# Reshaping a minibinder against an ImmA/IrrE family metallo-endopeptidase

We begin with a helical minibinder of 65 residues that lays its second helix across a largely hydrophobic patch of helices and loops. That patch belongs to our target, an ImmA/IrrE family metallo-endopeptidase from Butyricicoccus.

Target sequence: MSEFLVPPASKRDIQKLALMVRQRFGLENIAFFPVVEMIEVALPAFDSEFNFEIIEDSEFGQDAANYNPQLNLMRIRQSVYDGACNGNGRDRFTLAHELGHYFMHRNVDLAMSRIDSTYNVPAYRKSEWQANTFAAALLMPMHIICDMRPEEIAKACGTSLSAASIAYTQKKK

Starting design: MRRLSKEEREKENRELAEKMEKLLKKAKEEGDQEAIGIAIMYLEAAEKSGNFNPVKRYLKRLKKR

A model of the two together, with the target as the first chain:
Amino acid sequence: MSEFLVPPASKRDIQKLALMVRQRFGLENIAFFPVVEMIEVALPAFDSEFNFEIIEDSEFGQDAANYNPQLNLMRIRQSVYDGACNGNGRDRFTLAHELGHYFMHRNVDLAMSRIDSTYNVPAYRKSEWQANTFAAALLMPMHIICDMRPEEIAKACGTSLSAASIAYTQKKK
Amino acid sequence: MRRLSKEEREKENRELAEKMEKLLKKAKEEGDQEAIGIAIMYLEAAEKSGNFNPVKRYLKRLKKR
């Protein structure tokens, strides 16, 4: 019998969650979401058991960042951390993606860690899709970007033009 | 003197909050979305935790510029 590693969540549900996060921190209508400060300042204040580590690139393996739900620990590659601090949209999106795992997958990822690489790959892709959907909704909420062109979205929200272009096309759905 | 009394700490926290609110007001007048978002996040975290040391460090970093 197979187990579902993550609960089903629609794009709409994930967008609502991202909006609730913005509302909780008074950022509902502020285009630029401060993901670095969310991790360094807000999450430690909100969740006393949350921790993060910045790891040198040579010691971090292949991932840009990851989140371990068992330890409530976010690990971030040094170059990704530095890039996000300098406003790099790709690196900021990476951090928002890990926030998605923090908010949606804390209790579910324990089951994945006990089930090795023979487990169903579509379930893993579903959790990554959810985290990407969360990151896009957190950084580029529809009510803020509705009248913006992709270049404006990228600049105001601090995202890559590629991510902003995707968000732009999805406004009509 | 190395430690602040409870009253001294509370006064410092109020002063730090006021400084941050002034920065937020200026950022809003200038339309600086990044500065707005950052200031709000620091204030929300400090108010939730009661710990204004991150605000104090942030303000010190701005003065070095």
């Amino acid at each position: 019998m197979s187990e579902f590693l993550v609960p089903p969540a629609s794009k709409r549900d994930i967008q609502k969650l991202a909006l609730m996060v913005r509302q909780r921190f008074g950022l509902e209508n502020i285009a630029f979401f401060p993901v670095v400060e969310m991790i360094e300042v807000a999450l430690p204040a909100f969740d006393s058991e949350f921790n993060f580590e910045i790891i040198e690139d040579s010691e971090f393996g292949q991932d840009a960042a990851n989140y371990n739900p068992q330890l409530n620990l976010m690990r971030i590659r040094q170059s990704v951390y530095d890039g996000a601090c300098n406003g790099n949209g790709r690196d900021r999106f990476t951090l928002a993606h890990e926030l998605g795992h923090y908010f949606m997958h804390r209790n579910v990822d324990l089951a994945m860690s006990r089930i090795d690489s023979t487990y169903n790959v579509p379930a893993y892709r579903k959790s990554e899709w959810q985290a990407n959907t969360f990151a896009a909704a957190l950084l580029m909420p529809m009510h803020i970007i509705c009248d913006m062109r992709p270049e404006e979205i990228a600049k105001a929200c601090g995202t890559s033009l590629s991510a902003a272009s995707i968000a732009y096309t999805q406004k009509k759905k | 003197m190395r430690r602040l009394s409870k009253e001294e700490r509370e006064k410092e926290n109020r002063e730090l909050a006021e400084k941050m609110e002034k920065l937020l007001k200026k950022a809003k007048e200038e339309g600086d979305q990044e500065a707005i978002g950052i200031a709000i996040m620091y204030l929300e975290a400090a108010e939730k935790s009661g710990n204004f040391n991150p605000v104090k460090r942030y303000l010190k970093r701005l003065k070095k510029r």

Every structure here, and every verdict on whether binding improves, declines or holds, is computed rather than measured.

At the centre, binder Met41 reaches among target Phe25, Phe33, Pro34, Glu37, Met38 and Ala42. To one side, binder Gln33, Glu34, Ile36 and Ile40 follow a target loop. To the other, binder Tyr42, Ala45, Lys48 and Ser49 lie along a target helix. Swaps are always made in the binder, starting from the best version so far, which we call the working design.

## The middle of the binding helix

Our first design combines Met41Leu, Glu44Pro and Lys48Arg. The methionine fills that central pocket, the glutamate leans on target Phe25, and the lysine touches target Phe46, close to the like charge of target Arg24. The modelled interaction gets much weaker, and the binder has no reliable placement. Proline is a natural suspect, since in mid-helix it breaks the backbone hydrogen bonding.

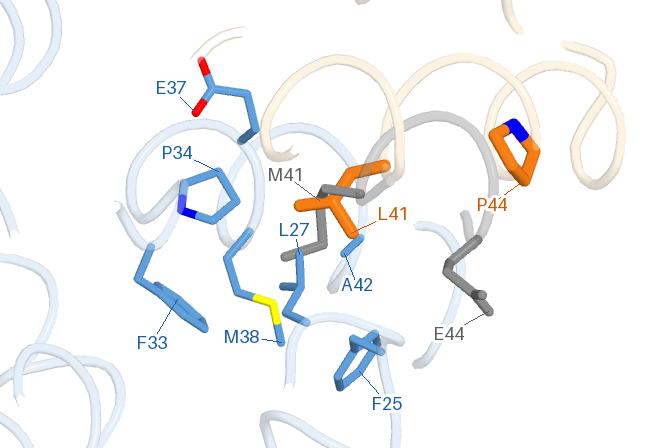
Met41Leu and Glu44Pro near target Phe25, Pro34 and Met38, with old side chains in gray, new ones in orange and target residues in blue. Each close-up shows one of several predicted models, with close polar atoms joined by dashes; the description keeps to bonds found in a majority of the models.

Next come Gly37Gln and Glu44Arg. Binder Gly37 just grazes target Leu27, Ile30, Phe32 and Pro34, while binder Glu44 meets target Phe25. The pair is predicted to be very harmful, leaving no trustworthy complex to inspect. Perhaps glycine lets the helix approach the loop so closely that glutamine has no room.

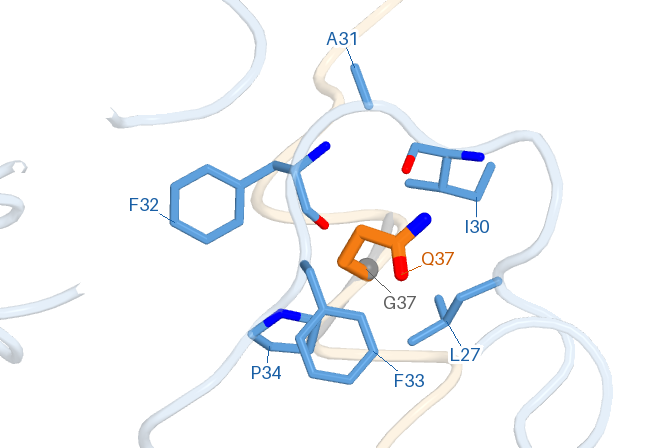
Gly37Gln, laid onto the earlier design's pose, among target Leu27, Ile30, Phe32 and Pro34.

Now take Met41Asp with Lys48Arg, changing the pocket residue and the lysine beside target Phe46. Predicted binding falls sharply, and the docking becomes uncertain. A likely cause is the aspartate, which would bring a negative charge into greasy surroundings next to target Glu37.

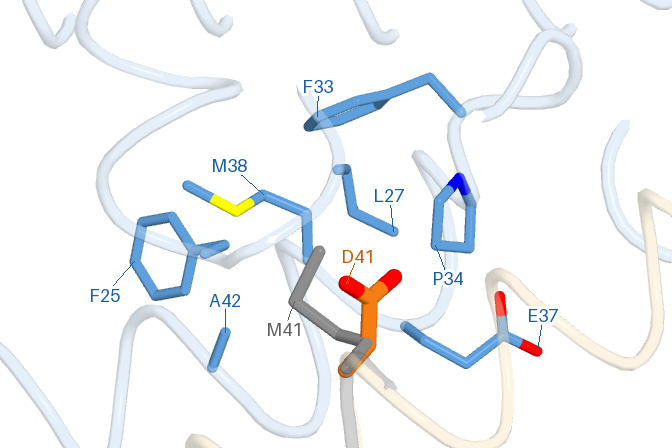
Met41Asp, superimposed on the earlier design's pose, with target Phe25, Pro34, Glu37 and Met38.

## The flanks of the binding helix

Glu34Pro and Glu44Asp replace the glutamates that rest on target Phe32 and Phe25, respectively. The result is a far weaker modelled interaction, with no settled binding position. Both new residues are poorer helix formers than glutamate, so the helix itself may suffer.

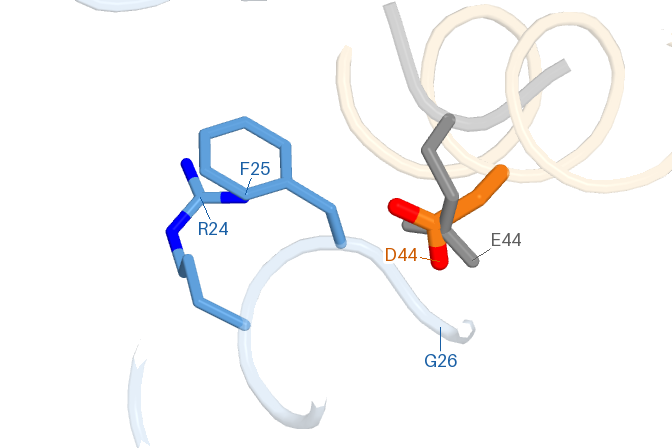
Glu44Asp beside target Arg24, Phe25 and Gly26.

What about Glu34Tyr and Lys48Phe, where the old side chains touch target Phe32 and Phe46? Together they are predicted to be strongly harmful. The tyrosine still meets target Phe32, and the phenylalanine lies against target Ala45 and Phe46, but binder Met41 loses target Phe33. Bulky rings on the flanks may disturb the centre, although these contacts hardly explain so large a drop.

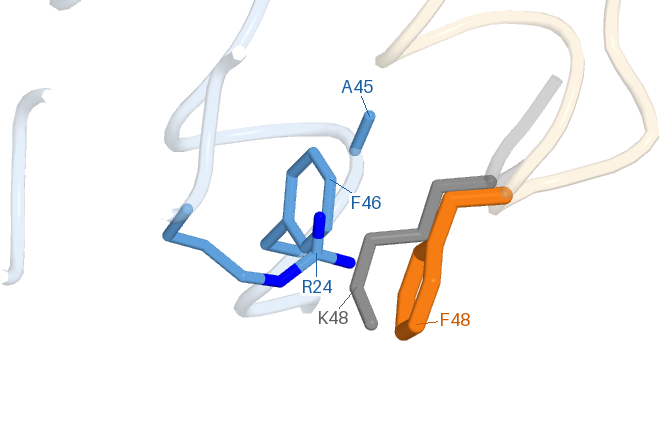
Lys48Phe with target Arg24, Ala45 and Phe46.

The next design carries Gln33Lys, Ala45Arg and Lys48Arg. The glutamine hydrogen-bonds to the backbone of target Ala31, the alanine nestles against target Val41 and Ala42, and the lysine touches target Phe46. Computed binding is much poorer, and no dependable arrangement emerges. An arginine may not fit where the alanine sits, and the backbone bond may be lost too.

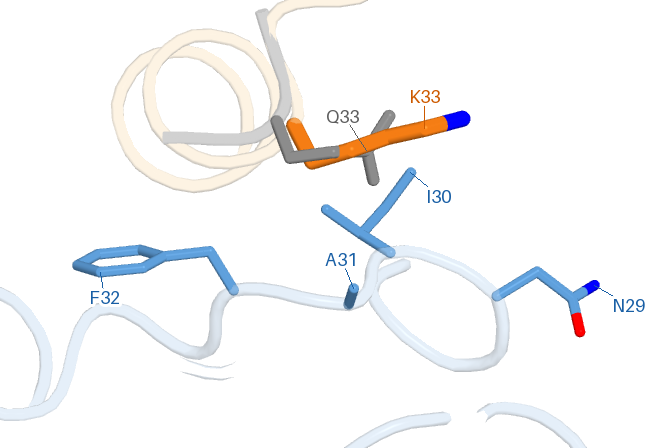
Gln33Lys, placed on the earlier design's pose, by target Asn29, Ile30, Ala31 and Phe32.

Gln33Met and Glu44Gln alter the partners of target Ala31 and Phe25. Here the modelled interaction weakens greatly, and we cannot say where the binder sits. Methionine cannot reproduce glutamine's side-chain hydrogen bonding, which offers one possible explanation.

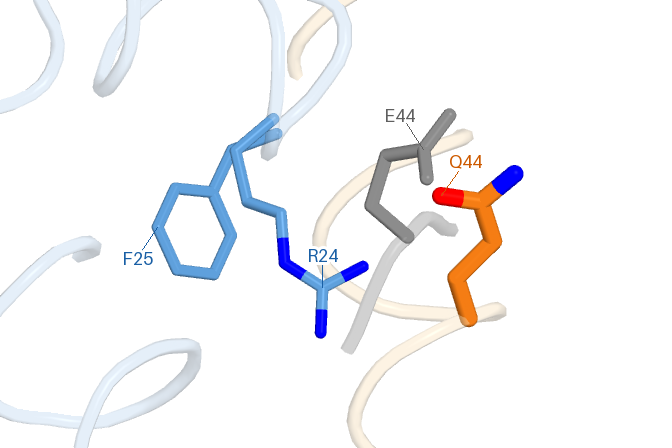
Glu44Gln next to target Arg24 and Phe25.

Consider Lys6Pro with Glu44Ala. The lysine, in the binder's first helix, has no lasting contact with the target, and the glutamate lies on target Phe25. This pair is predicted to be helpful, and it gives us a new working design. The proline stays clear of the interface, while the alanine only brushes target Phe25 and Phe46. Alanine may help by favoring the helix and removing a charge from beside aromatic rings, and proline can suit the start of a helix. We cannot separate their contributions.

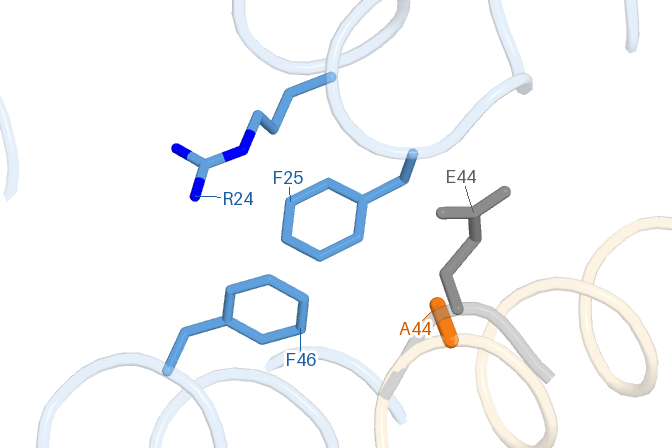
Glu44Ala with target Arg24, Phe25 and Phe46.

With both swaps carried forward, we add Glu34Asp, Tyr42Val and Ala44Val. The glutamate touches target Phe32, the tyrosine covers target Glu37 and Val41, and the alanine skims target Phe25 and Phe46. Expected binding drops steeply. The aspartate keeps target Phe32, binder Val42 reaches only target Val41, and binder Val44 presses on target Phe25. The whole binder shifts, gaining some contacts while its Ile36 loses target Ile30, its Ile40 loses target Leu27 and its Ala45 loses target Val41. Valine branches close to the backbone and may sit awkwardly in this helix.

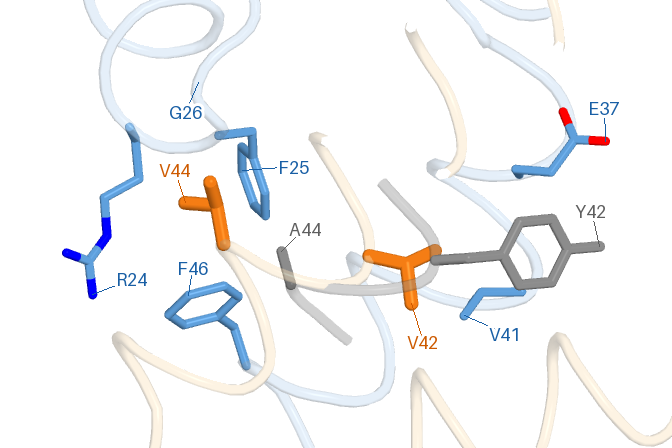
Ala44Val and Tyr42Val with target Phe25, Glu37, Val41 and Phe46.

## Around target Phe32 and Val41

Now we try Glu34Arg, Ile36Ala and Pro54Lys. The glutamate contacts target Phe32, the isoleucine rests on target Ile30, and the proline, in the binder's third helix, only just reaches target Val41. The modelled interaction gets stronger, so all three swaps join the working design.

The arginine keeps target Phe32 and adds a hydrogen bond to the backbone of target Cys85. The lysine lies against target Val41 and hydrogen-bonds to the backbone of target Glu40. The alanine largely lets go of target Ile30, while binder Met41 gains target Leu27. Long, positive side chains plausibly suit these edges, with their stems on hydrophobic residues and their tips at backbone oxygens, but no single swap can take the credit.

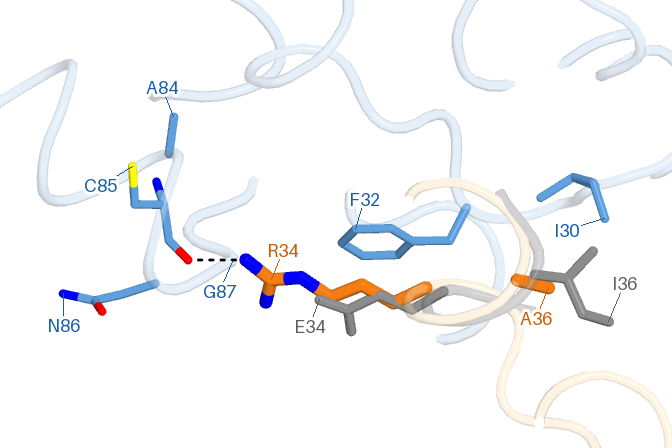
Glu34Arg and Ile36Ala with target Ile30, Phe32 and Cys85.

From there, Arg34Tyr and Ala45Asp replace the arginine spanning target Phe32 and Cys85 and the alanine against target Val41. The combination is predicted to be very harmful, and its binding geometry is unresolved. Pressing a carboxylate against valine is probably costly, and the arginine's charge is gone as well.

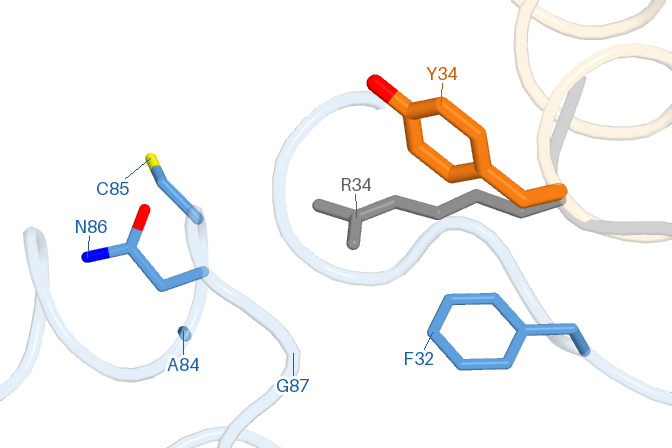
Arg34Tyr, laid over the earlier design's pose, near target Phe32, Cys85 and Asn86.

Arg34Leu and Ala45Val put hydrophobic side chains at those same positions, facing target Phe32 and Val41. Modelled binding comes out far weaker, without a credible docked structure. Hydrophobicity alone seems insufficient: leucine has no polar tip, and even valine may crowd the alanine's space.

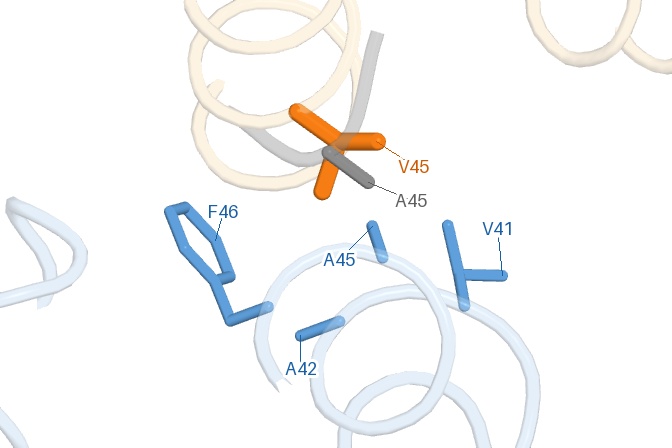
Ala45Val facing target Val41, Ala42, Ala45 and Phe46.

Another design pairs Arg34Tyr with Ile40Val. The arginine reaches target Phe32 and Cys85, and the isoleucine sits against target Gly26, Leu27 and Ile30. We see a large loss in predicted binding. The valine keeps the same neighbors and the tyrosine retains target Phe32, but the backbone bond disappears and binder Met41 loses target Leu27. Looser packing along the loop, the missing positive charge, or both could be responsible.

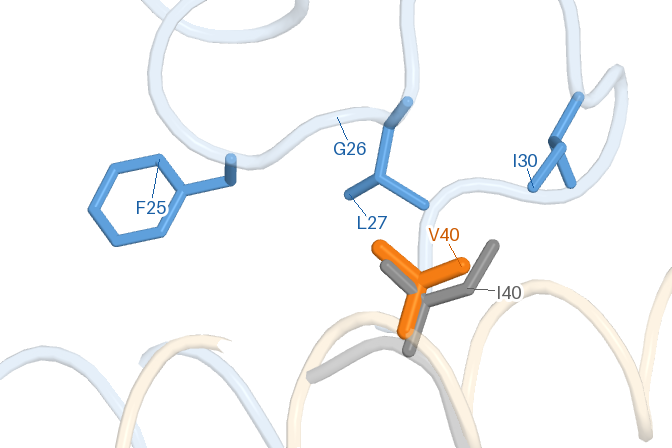
Ile40Val beside target Phe25, Gly26, Leu27 and Ile30.

## The target helix and the rim

Ile38Ala, Tyr42Lys and Lys54Arg all face the target helix. The isoleucine touches target Glu37, the tyrosine target Val41, and the lysine both target Val41 and the backbone of target Glu40. This set is predicted to be severely harmful. Binder Lys42 does form a salt bridge with target Glu37, and binder Lys48 no longer sits near target Arg24. The alanine still touches target Glu37, while the arginine keeps target Val41 but lacks the backbone bond. Better charge pairing apparently cannot repay the loss of hydrophobic bulk.

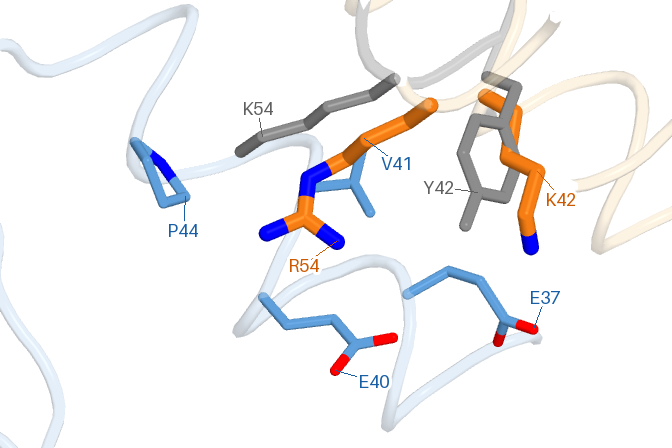
Lys54Arg and Tyr42Lys with target Glu37, Glu40, Val41 and Pro44.

Turn to Arg34Leu, Tyr42Gln and Lys48Arg, whose old side chains rest on target Phe32, Val41 and Phe46, respectively. The modelled interaction becomes much weaker, and the binder's position is in doubt. Losing the charge at binder position 34 or the ring over target Val41 could each contribute.

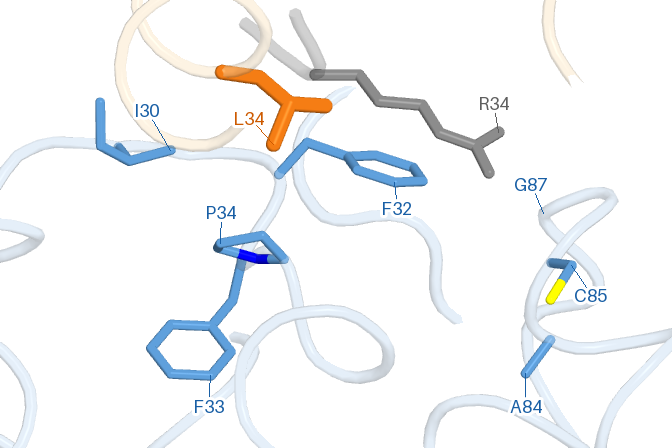
Arg34Leu near target Ile30, Phe32, Pro34 and Cys85.

Arg34Lys and Lys54Pro change the residues that bond to the backbones of target Cys85 and Glu40. They are predicted to be harmless: binding is expected to stay about level, and we keep the working design as it is. The new lysine lies on target Phe32, the restored proline grazes target Val41, and both hydrogen bonds are gone. So those bonds look dispensable. The earlier gain may owe more to a positive charge at binder position 34, or to Ile36Ala.

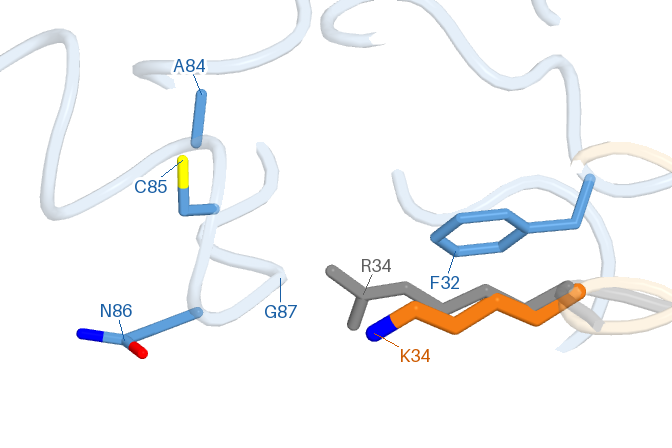
Arg34Lys with target Phe32, Ala84, Cys85 and Asn86.

## The whole interface

The best design overall carries Lys6Pro, Glu34Arg, Ile36Ala, Glu44Ala and Pro54Lys. It is predicted to bind far better than the start, and its interface is modelled with confidence.

Final design: MRRLSPEEREKENRELAEKMEKLLKKAKEEGDQRAAGIAIMYLAAAEKSGNFNKVKRYLKRLKKR

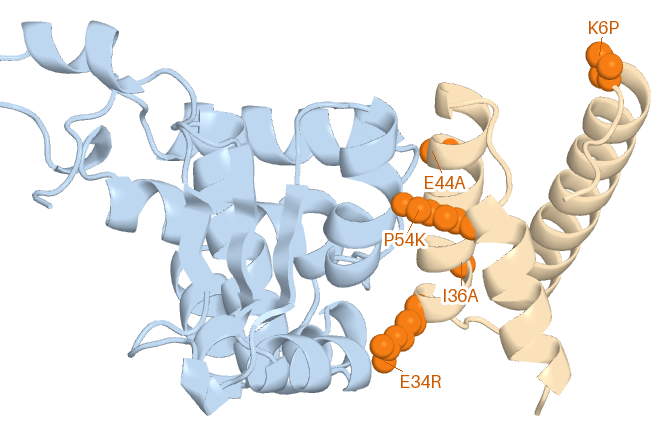
The final complex, with the target in pale blue, the binder in pale orange and side chains that differ from the start as orange spheres.

So what does this target want? Because swaps always come in groups, our reading of each position is an inference. The predictions favor a hydrophobic centre, with binder Met41 in the pocket by target Phe25 and Met38, binder Ile40 against the loop, and binder Ile38 and Tyr42 over the target helix. They favor small residues nearby: glycine at binder position 37 and alanine at 44 and 45.

At the rim, they favor binder Gln33 bonding to the backbone of target Ala31, binder Lys48 on target Phe46, and arginine or lysine at binder position 34, across target Phe32. Binder position 54 appears more forgiving, accepting lysine or proline. The predictions disfavor designs that put proline within the binding helix, charges in the hydrophobic centre, or bulk where the two proteins approach most closely.